User: The target is the acyl-CoA thioester hydrolase YbgC from Shigella flexneri: MNTTLFRWPVRVYYEDTDAGGVVYHASYVAFYERARTEMLRHHHFSQQALMAERVAFVVRKMTVEYYAPARLDDMLEIQTEITSMRGTSLVFTQRIVNAENTLLNEAEVLVVCVDPLKMKPRALPKSIVAEFKQ

The starting antibody Fv is: VH: EVQLVQSGAEVKKPGASVKVSCKASGYRVQYDRIHWVRQAPGQGLEWIGGIILNNGFAVYRRKFQGRVTMTADTSTSTVYMELSSLRSEDTAVYYCARARFTRHLDVWGQGTLVTVSS VL: DVQVTQSPSSLSASVGDRVTITCRSSQSVDLLNGNNTLSWYLHKPGKAPQLLIYEIDERYSGVPDRFSGSGSGTDFTLTISSLQPEDFATYYCMQRLNTTITFGQGTKVEIK

This is the structural model for those sequences.
Amino acid sequence: MNTTLFRWPVRVYYEDTDAGGVVYHASYVAFYERARTEMLRHHHFSQQALMAERVAFVVRKMTVEYYAPARLDDMLEIQTEITSMRGTSLVFTQRIVNAENTLLNEAEVLVVCVDPLKMKPRALPKSIVAEFKQ
Amino acid sequence: EVQLVQSGAEVKKPGASVKVSCKASGYRVQYDRIHWVRQAPGQGLEWIGGIILNNGFAVYRRKFQGRVTMTADTSTSTVYMELSSLRSEDTAVYYCARARFTRHLDVWGQGTLVTVSS
Amino acid sequence: DVQVTQSPSSLSASVGDRVTITCRSSQSVDLLNGNNTLSWYLHKPGKAPQLLIYEIDERYSGVPDRFSGSGSGTDFTLTISSLQPEDFATYYCMQRLNTTITFGQGTKVEIK
Repeated sequence: MNTTLFRWPVRVYYEDTDAGGVVYHASYVAFYERARTEMLRHHHFSQQALMAERVAFVVRKMTVEYYAPARLDDMLEIQTEITSMRGTSLVFTQRIVNAENTLLNEAEVLVVCVDPLKMKPRALPKSIVAEFKQ
Repeated sequence: EVQLVQSGAEVKKPGASVKVSCKASGYRVQYDRIHWVRQAPGQGLEWIGGIILNNGFAVYRRKFQGRVTMTADTSTSTVYMELSSLRSEDTAVYYCARARFTRHLDVWGQGTLVTVSS
Repeated sequence: DVQVTQSPSSLSASVGDRVTITCRSSQSVDLLNGNNTLSWYLHKPGKAPQLLIYEIDERYSGVPDRFSGSGSGTDFTLTISSLQPEDFATYYCMQRLNTTITFGQGTKVEIK
């Protein structure tokens, strides 16, 4: 089982772009979130199942670097890995490459594990730590 | 396994330029930043700047802006650091080192001695 | 401009001694800010530097458990619980803040 790097394809649609067909800066944040969601699903952690166990992830901070624009109808690859785990938090390192394998965008995303009913931090589930720790 | 292999030692005169290479190999190293760090005799480690192999995006320490240029050649998986207008205080061992995005320097090249003397 | 200062600049110790090296930064380290971190390196003459500790207190792969890191805010410590012959070297702390890297001036650990 590969637990270190996850790849997710995204086609750029009109809804993702501004009037010039260039991907709007906030659309990258949505692409990154979809990829994190699908990474967890791939490892058998659906958002619905996590919610049932009173587990949710809230983004605490994102750092995003914009190197070059993505454009309408591009086929992007969103690459995701977990690079740090501490008590109640995860750090995802993510990047976006185009079909020519050019790095367009990079992000580091700090998420906090919370109890969604109380909106208070909680420990990372042991099953998640076991799956992604090494 | 990521590995960084640097070019050999150089001897230069004041006022010249030097270009040191760092060849990167390993899984997905093209997306990582390759940083340059030097150590002059009797001195500590000093960061010079960094570059991404894949897209050539470079950041330089302010002290070196105007004298340093970093470039990348994706076809050979090699980055270059060129330091111009050399002075005797530029005599140092120059290292390249890999970092993922904003992280620590986990893989280091073997070092390249640059000697600036008349 | 981040400034990172180590103490002491040098020390002499015997095999088996407990060694403590401190690092102070002009900019607080906050790991919840993913672009702000502190790490420790070992450097021997004629060798490349080696990563020991990242994210303040995480040992890098293959680093013996006699090495430990601690600290918060602006003050950090590297501890070697029982000094071994191969540990005589110069030690550096490093702060990464956004795109910039700042090393401390180093602490030389010499055999007594």

Where do they meet?

Advisor: Mostly on the target's strands, where hydrophobic Val97 and Leu110 lie among charged Lys61, Arg86, Glu106 and Glu108. Its loops add Tyr67 and Leu103. The structures and binding outcomes here are predictions, with no measurements behind them. HC and LC mark the antibody's heavy and light chains, each numbered sequentially.

User: Should the combination of HC Tyr31 to Phe, HC Thr102 to Arg and LC Thr100 to Arg be avoided?

Advisor: No, it boosts predicted binding and becomes the best design so far. In CDR-H1, Phe31 loses tyrosine's hydrogen bond to target Asn101 but stays against Arg95, Val97 and Leu103. In CDR-H3, Arg102 turns a hydrogen bond with target Glu108 into a salt bridge and reaches Thr63. LC position 100 makes no lasting contact either way. The charge pairing plausibly helps, but no mutation is isolated.

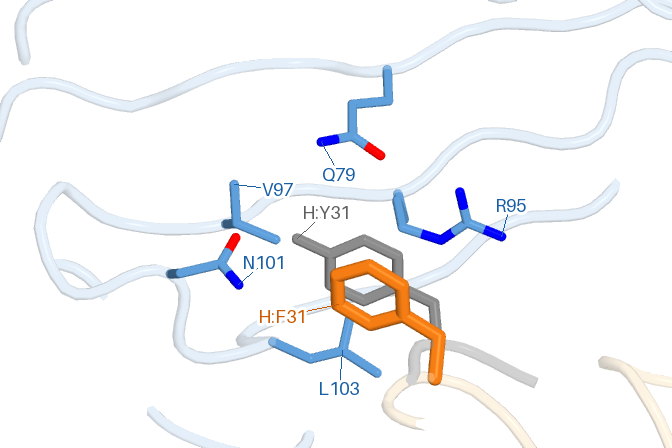
HC Tyr31 to Phe, old side chain gray and new orange, with target Arg95, Val97, Asn101 and Leu103 in blue. The close-ups each come from a single predicted structure, whose polar contacts are dashed; the text counts only contacts that most of the models share.

User: Is HC Phe57 to Val expected to keep, gain or lose binding?

Advisor: Likely to lose it, so Phe stays. Either residue at this CDR-H2 position rests against target Tyr67, but valine presumably covers less of the ring.

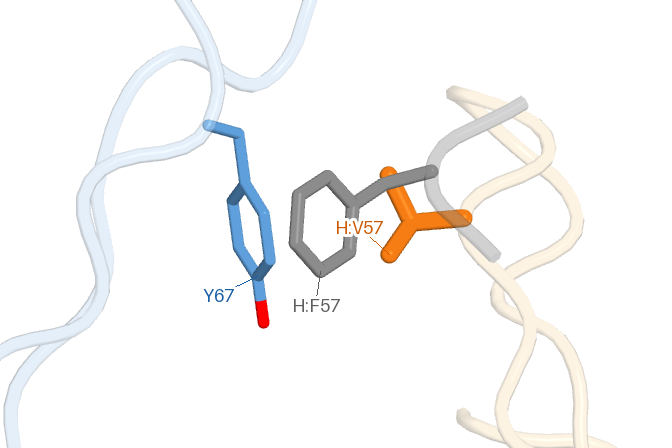
HC Phe57 to Val beside target Tyr67.

User: Categorise HC Arg33 to Asn: affinity-enhancing, reducing or neutral.

Advisor: Strongly affinity-reducing in the prediction, so it is dropped. Arg33, in CDR-H1, hydrogen-bonds to target Tyr67 and forms a salt bridge with Glu106. Short, neutral asparagine probably cannot do both, though the variant's placement is too uncertain to read contacts from.

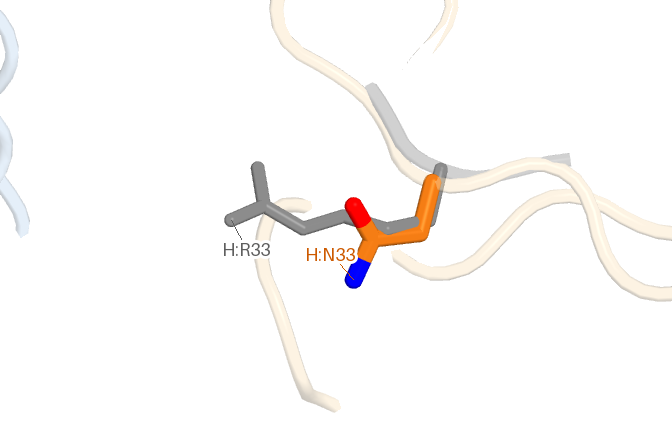
HC Arg33 to Asn, with the old binder laid onto the new pose.

User: I'm thinking about HC Leu53 to Met, HC Phe57 to Val and LC Leu38 to Phe. Worth it?

Advisor: Probably not; binding is predicted to fall, and the set is discarded. HC position 53 and LC position 38 have no stable target contact before or after. HC Val57 still meets target Tyr67, and its cost in round two may account for this one.

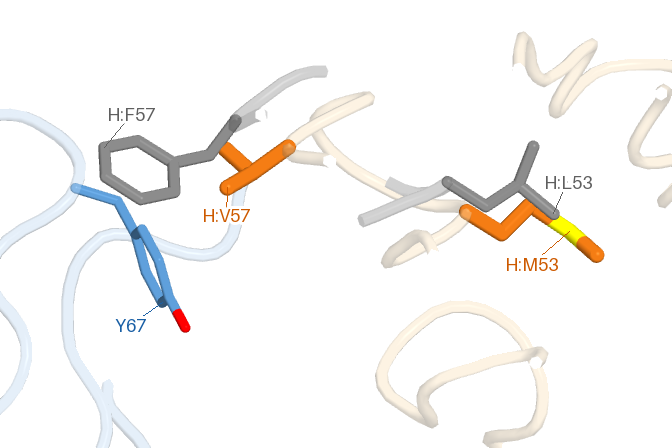
HC Phe57 to Val and HC Leu53 to Met, with target Tyr67.

User: Should I avoid HC Phe31 to Trp with HC Arg102 to Lys and LC Leu32 to Val?

Advisor: Yes, modelled binding drops. HC Trp31 keeps phenylalanine's contacts and adds target Gln79, while LC Val32, like leucine, touches target Leu110. HC Lys102 leaves target Thr63 and Glu108 to pair with Glu65. Positive charge alone may not suffice there, but any of the three could be responsible.

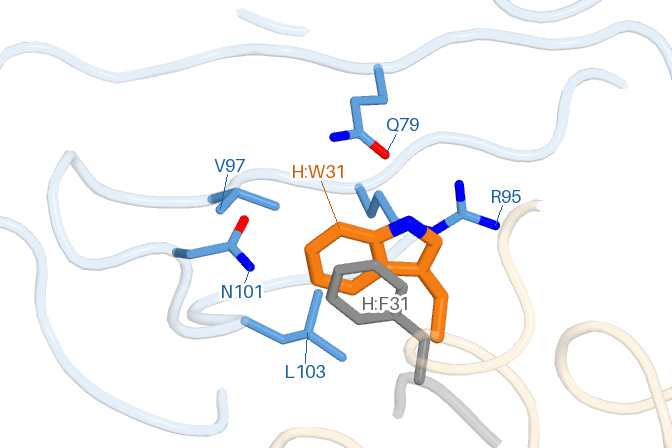
HC Phe31 to Trp among target Gln79, Arg95, Val97 and Leu103.

User: Would LC Leu32 to Lys keep, gain or lose binding?

Advisor: A loss is predicted, with some doubt, so Leu stays. This CDR-L1 residue still lies against target Leu110, while HC Arg33 loses its hydrogen bond to target Tyr67. A positive charge may be unwelcome near target Arg60 and Arg86.

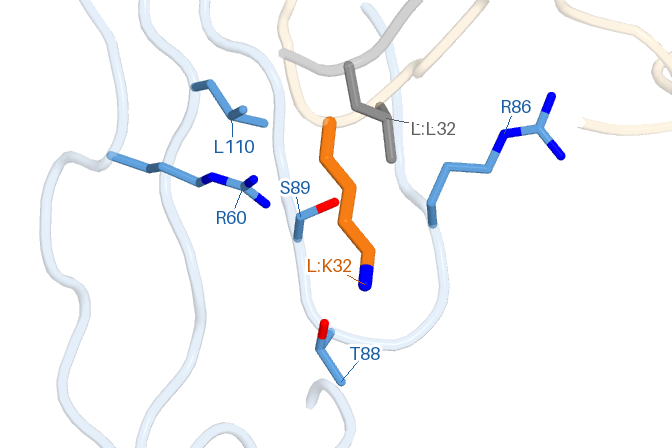
LC Leu32 to Lys near target Arg60, Arg86 and Leu110.

User: How would you categorise LC Leu32 to Gly?

Advisor: About affinity-neutral, as computed, so the round-one design stands. Glycine gives up the contact with target Leu110. That suggests the contact contributes little, although shifts elsewhere, such as HC Phe101 moving onto target Glu81 and Arg95, may compensate.

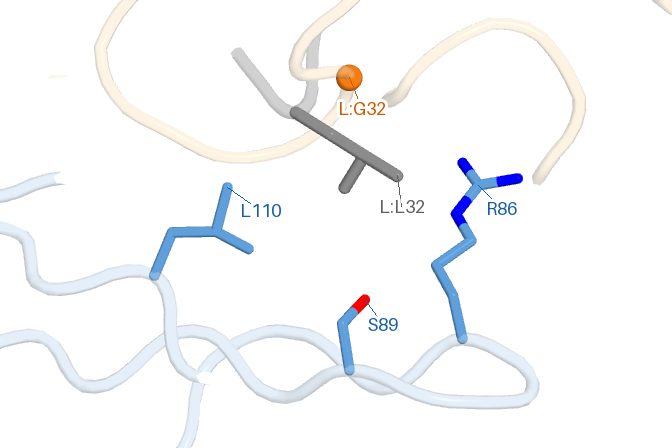
LC Leu32 to Gly near target Arg86, Ser89 and Leu110.

User: Are HC Gln30 to Glu, HC Phe57 to Val and LC Gly34 to Ile worth making together?

Advisor: Probably, yes. A gain in binding is predicted, and all three enter the best design so far. In CDR-L1, Gly34 offers only a backbone hydrogen bond to target Lys61, whereas isoleucine spreads over target Val91, Glu108, Val109 and Leu110. HC Glu30 hydrogen-bonds to target Asn101, which glutamine only grazes, and HC Val57 stays on target Tyr67. Since Val57 is unfavorable alone, its companions presumably outweigh it, perhaps through the largely hydrophobic patch that isoleucine covers.

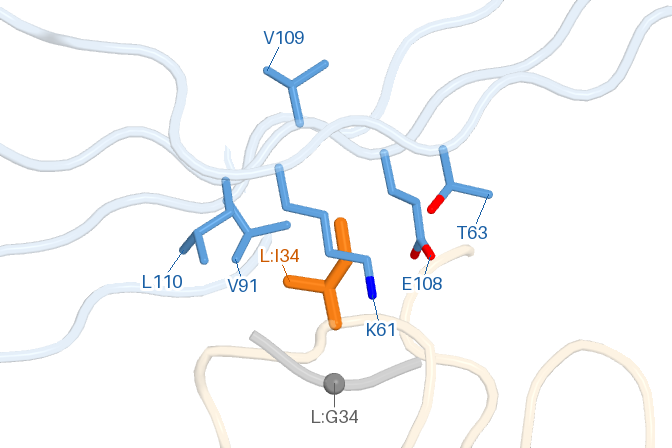
LC Gly34 to Ile by target Val91, Glu108, Val109 and Leu110, with the old binder laid onto the new pose.

User: What is expected of HC Asn54 to Gly, LC Asn35 to Asp and LC Glu58 to Lys: binding kept, gained or lost?

Advisor: Likely lost, so the set is rejected. In CDR-H2, Gly54 forfeits hydrogen bonds to the backbone of target Asn101 and Leu103. In CDR-L2, Lys58 gains hydrogen bonds to target Ser84 and Met85 but replaces a salt bridge to Arg86 with like charges side by side. LC Asp35 keeps its hydrogen bond to target Thr63 and pairs with Lys61, though near negative Glu108. The losses seem to outweigh the gains.

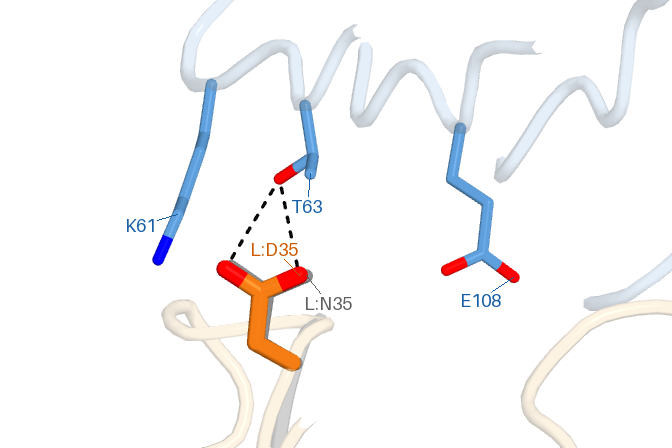
LC Asn35 to Asp with target Lys61, Thr63 and Glu108.

User: Should HC Phe31 to Leu be avoided?

Advisor: Yes, predicted binding falls. Leucine still touches target Arg95 and Val97 but no longer Leu103, suggesting that it takes a broad ring to span all three.

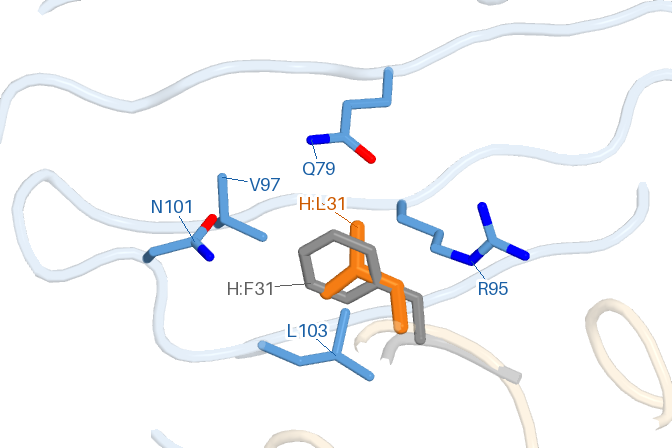
HC Phe31 to Leu with target Arg95, Val97 and Leu103.

User: Categorise HC His104 to Pro with LC Leu32 to Gly and LC Asn35 to Asp.

Advisor: Predicted to be affinity-reducing, so the round-eight design stays. LC Asp35 again adds a salt bridge to target Lys61, and LC Gly32 nearly loses touch with target Leu110, a change tolerated earlier. HC position 104 has no persistent target contact as either residue. The contacts don't explain the drop; proline might distort CDR-H3.

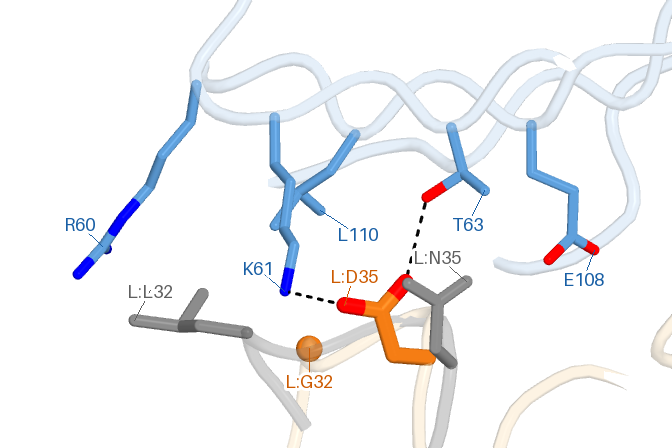
LC Asn35 to Asp and LC Leu32 to Gly, with target Lys61, Thr63 and Leu110.

User: How about HC Arg33 to His, HC His104 to Asn and LC Ile34 to Met? Worth it?

Advisor: Probably not; weaker binding is expected. HC His33 has only a hydrogen bond to target Glu106, losing the salt bridge and the bond to Tyr67. LC Met34 trades target Val91 for Lys61, and HC position 104 still makes no firm contact. Round three makes losing arginine the natural suspect, though the others may contribute.

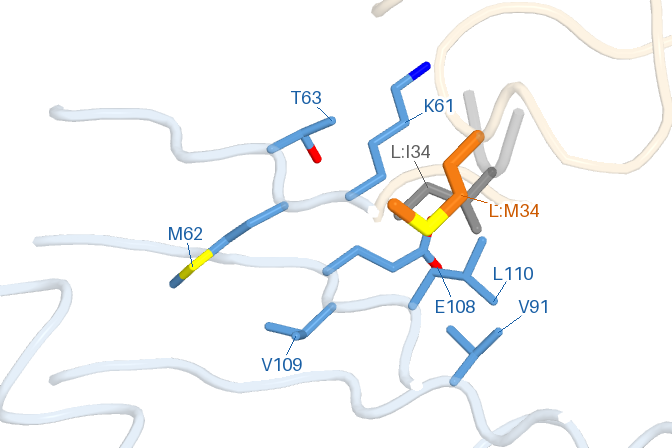
LC Ile34 to Met among target Lys61, Val91, Glu108 and Leu110.

User: Should LC Asn35 to Asp on its own be avoided?

Advisor: No, it improves predicted binding and gives the best design so far. Aspartate, similar in shape to asparagine, keeps the hydrogen bond to target Thr63 and adds a salt bridge to Lys61. Neighboring LC Ile34 shifts from target Val109 to Lys61. The losses in rounds nine and eleven therefore probably come from the accompanying mutations.

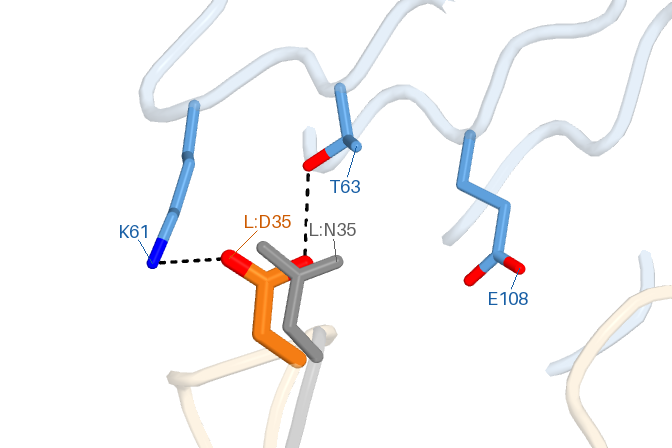
LC Asn35 to Asp beside target Lys61, Thr63 and Glu108.

User: Would HC Glu30 to Gln, LC Ile34 to Asn and LC Glu58 to Asp keep, gain or lose binding?

Advisor: A large loss is predicted, so none is carried forward. LC Asn34 retains target Glu108 but lets go of Lys61 and Val91. LC Asp58 keeps the salt bridge to target Arg86 without glutamate's packing against it. HC Gln30 hydrogen-bonds to target Asn101, which glutamate by now only brushes. Lost light-chain packing is a plausible cause, but the effects aren't separated.

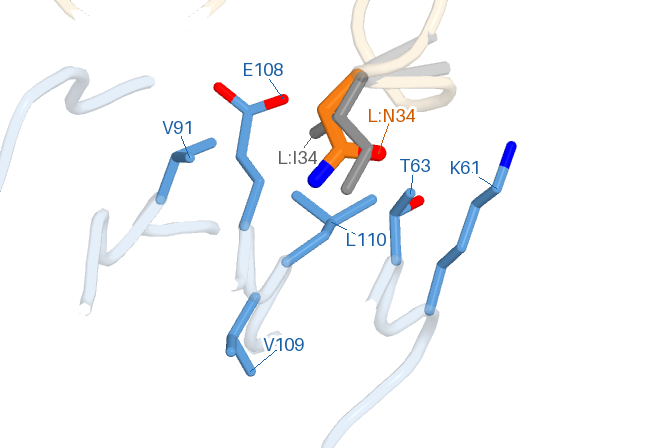
LC Ile34 to Asn with target Lys61, Val91 and Glu108.

User: Which design ranks highest overall?

Advisor: The one from round thirteen, predicted to bind far better than the start, with a confidently modelled interface. It carries HC Glu30, Phe31, Val57 and Arg102, and LC Ile34, Asp35 and Arg100.

Its sequence is: VH: EVQLVQSGAEVKKPGASVKVSCKASGYRVEFDRIHWVRQAPGQGLEWIGGIILNNGVAVYRRKFQGRVTMTADTSTSTVYMELSSLRSEDTAVYYCARARFRRHLDVWGQGTLVTVSS VL: DVQVTQSPSSLSASVGDRVTITCRSSQSVDLLNIDNTLSWYLHKPGKAPQLLIYEIDERYSGVPDRFSGSGSGTDFTLTISSLQPEDFATYYCMQRLNTRITFGQGTKVEIK

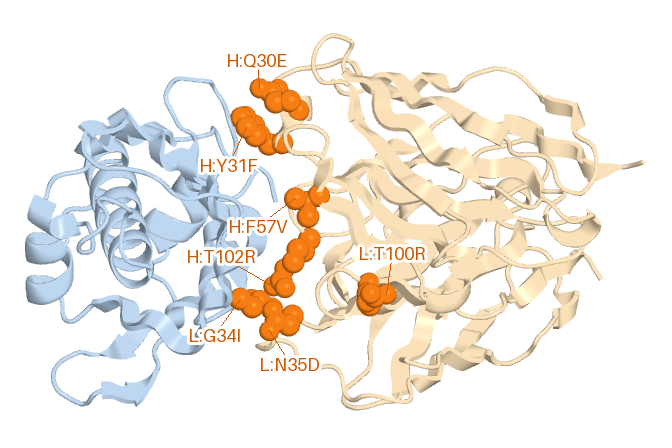
The whole final complex, target pale blue and binder pale orange, with side chains that differ from the start as orange spheres.

User: What does this target want from a binder?

Advisor: The predictions favor matched charges around hydrophobic contacts. Single mutations support HC Arg33 for target Tyr67 and Glu106, LC Asp35 for target Lys61 and Thr63, and a ring at HC position 31 across target Arg95, Val97 and Leu103. They also favor Phe at HC position 57 against target Tyr67, although the top design carries Val.

Grouped mutations suggest, less firmly, hydrophobic LC Ile34 on target Val91, HC Arg102 opposite target Glu108, HC Asn54 bonding to the target's loop backbone, and acidic LC Glu58 beside target Arg86. LC position 32 tolerates losing its side chain.

The predictions argue against shortening HC Arg33 or removing the ring of HC Phe31 and, more tentatively, against a small polar residue at LC position 34 or positive charge at LC positions 32 and 58.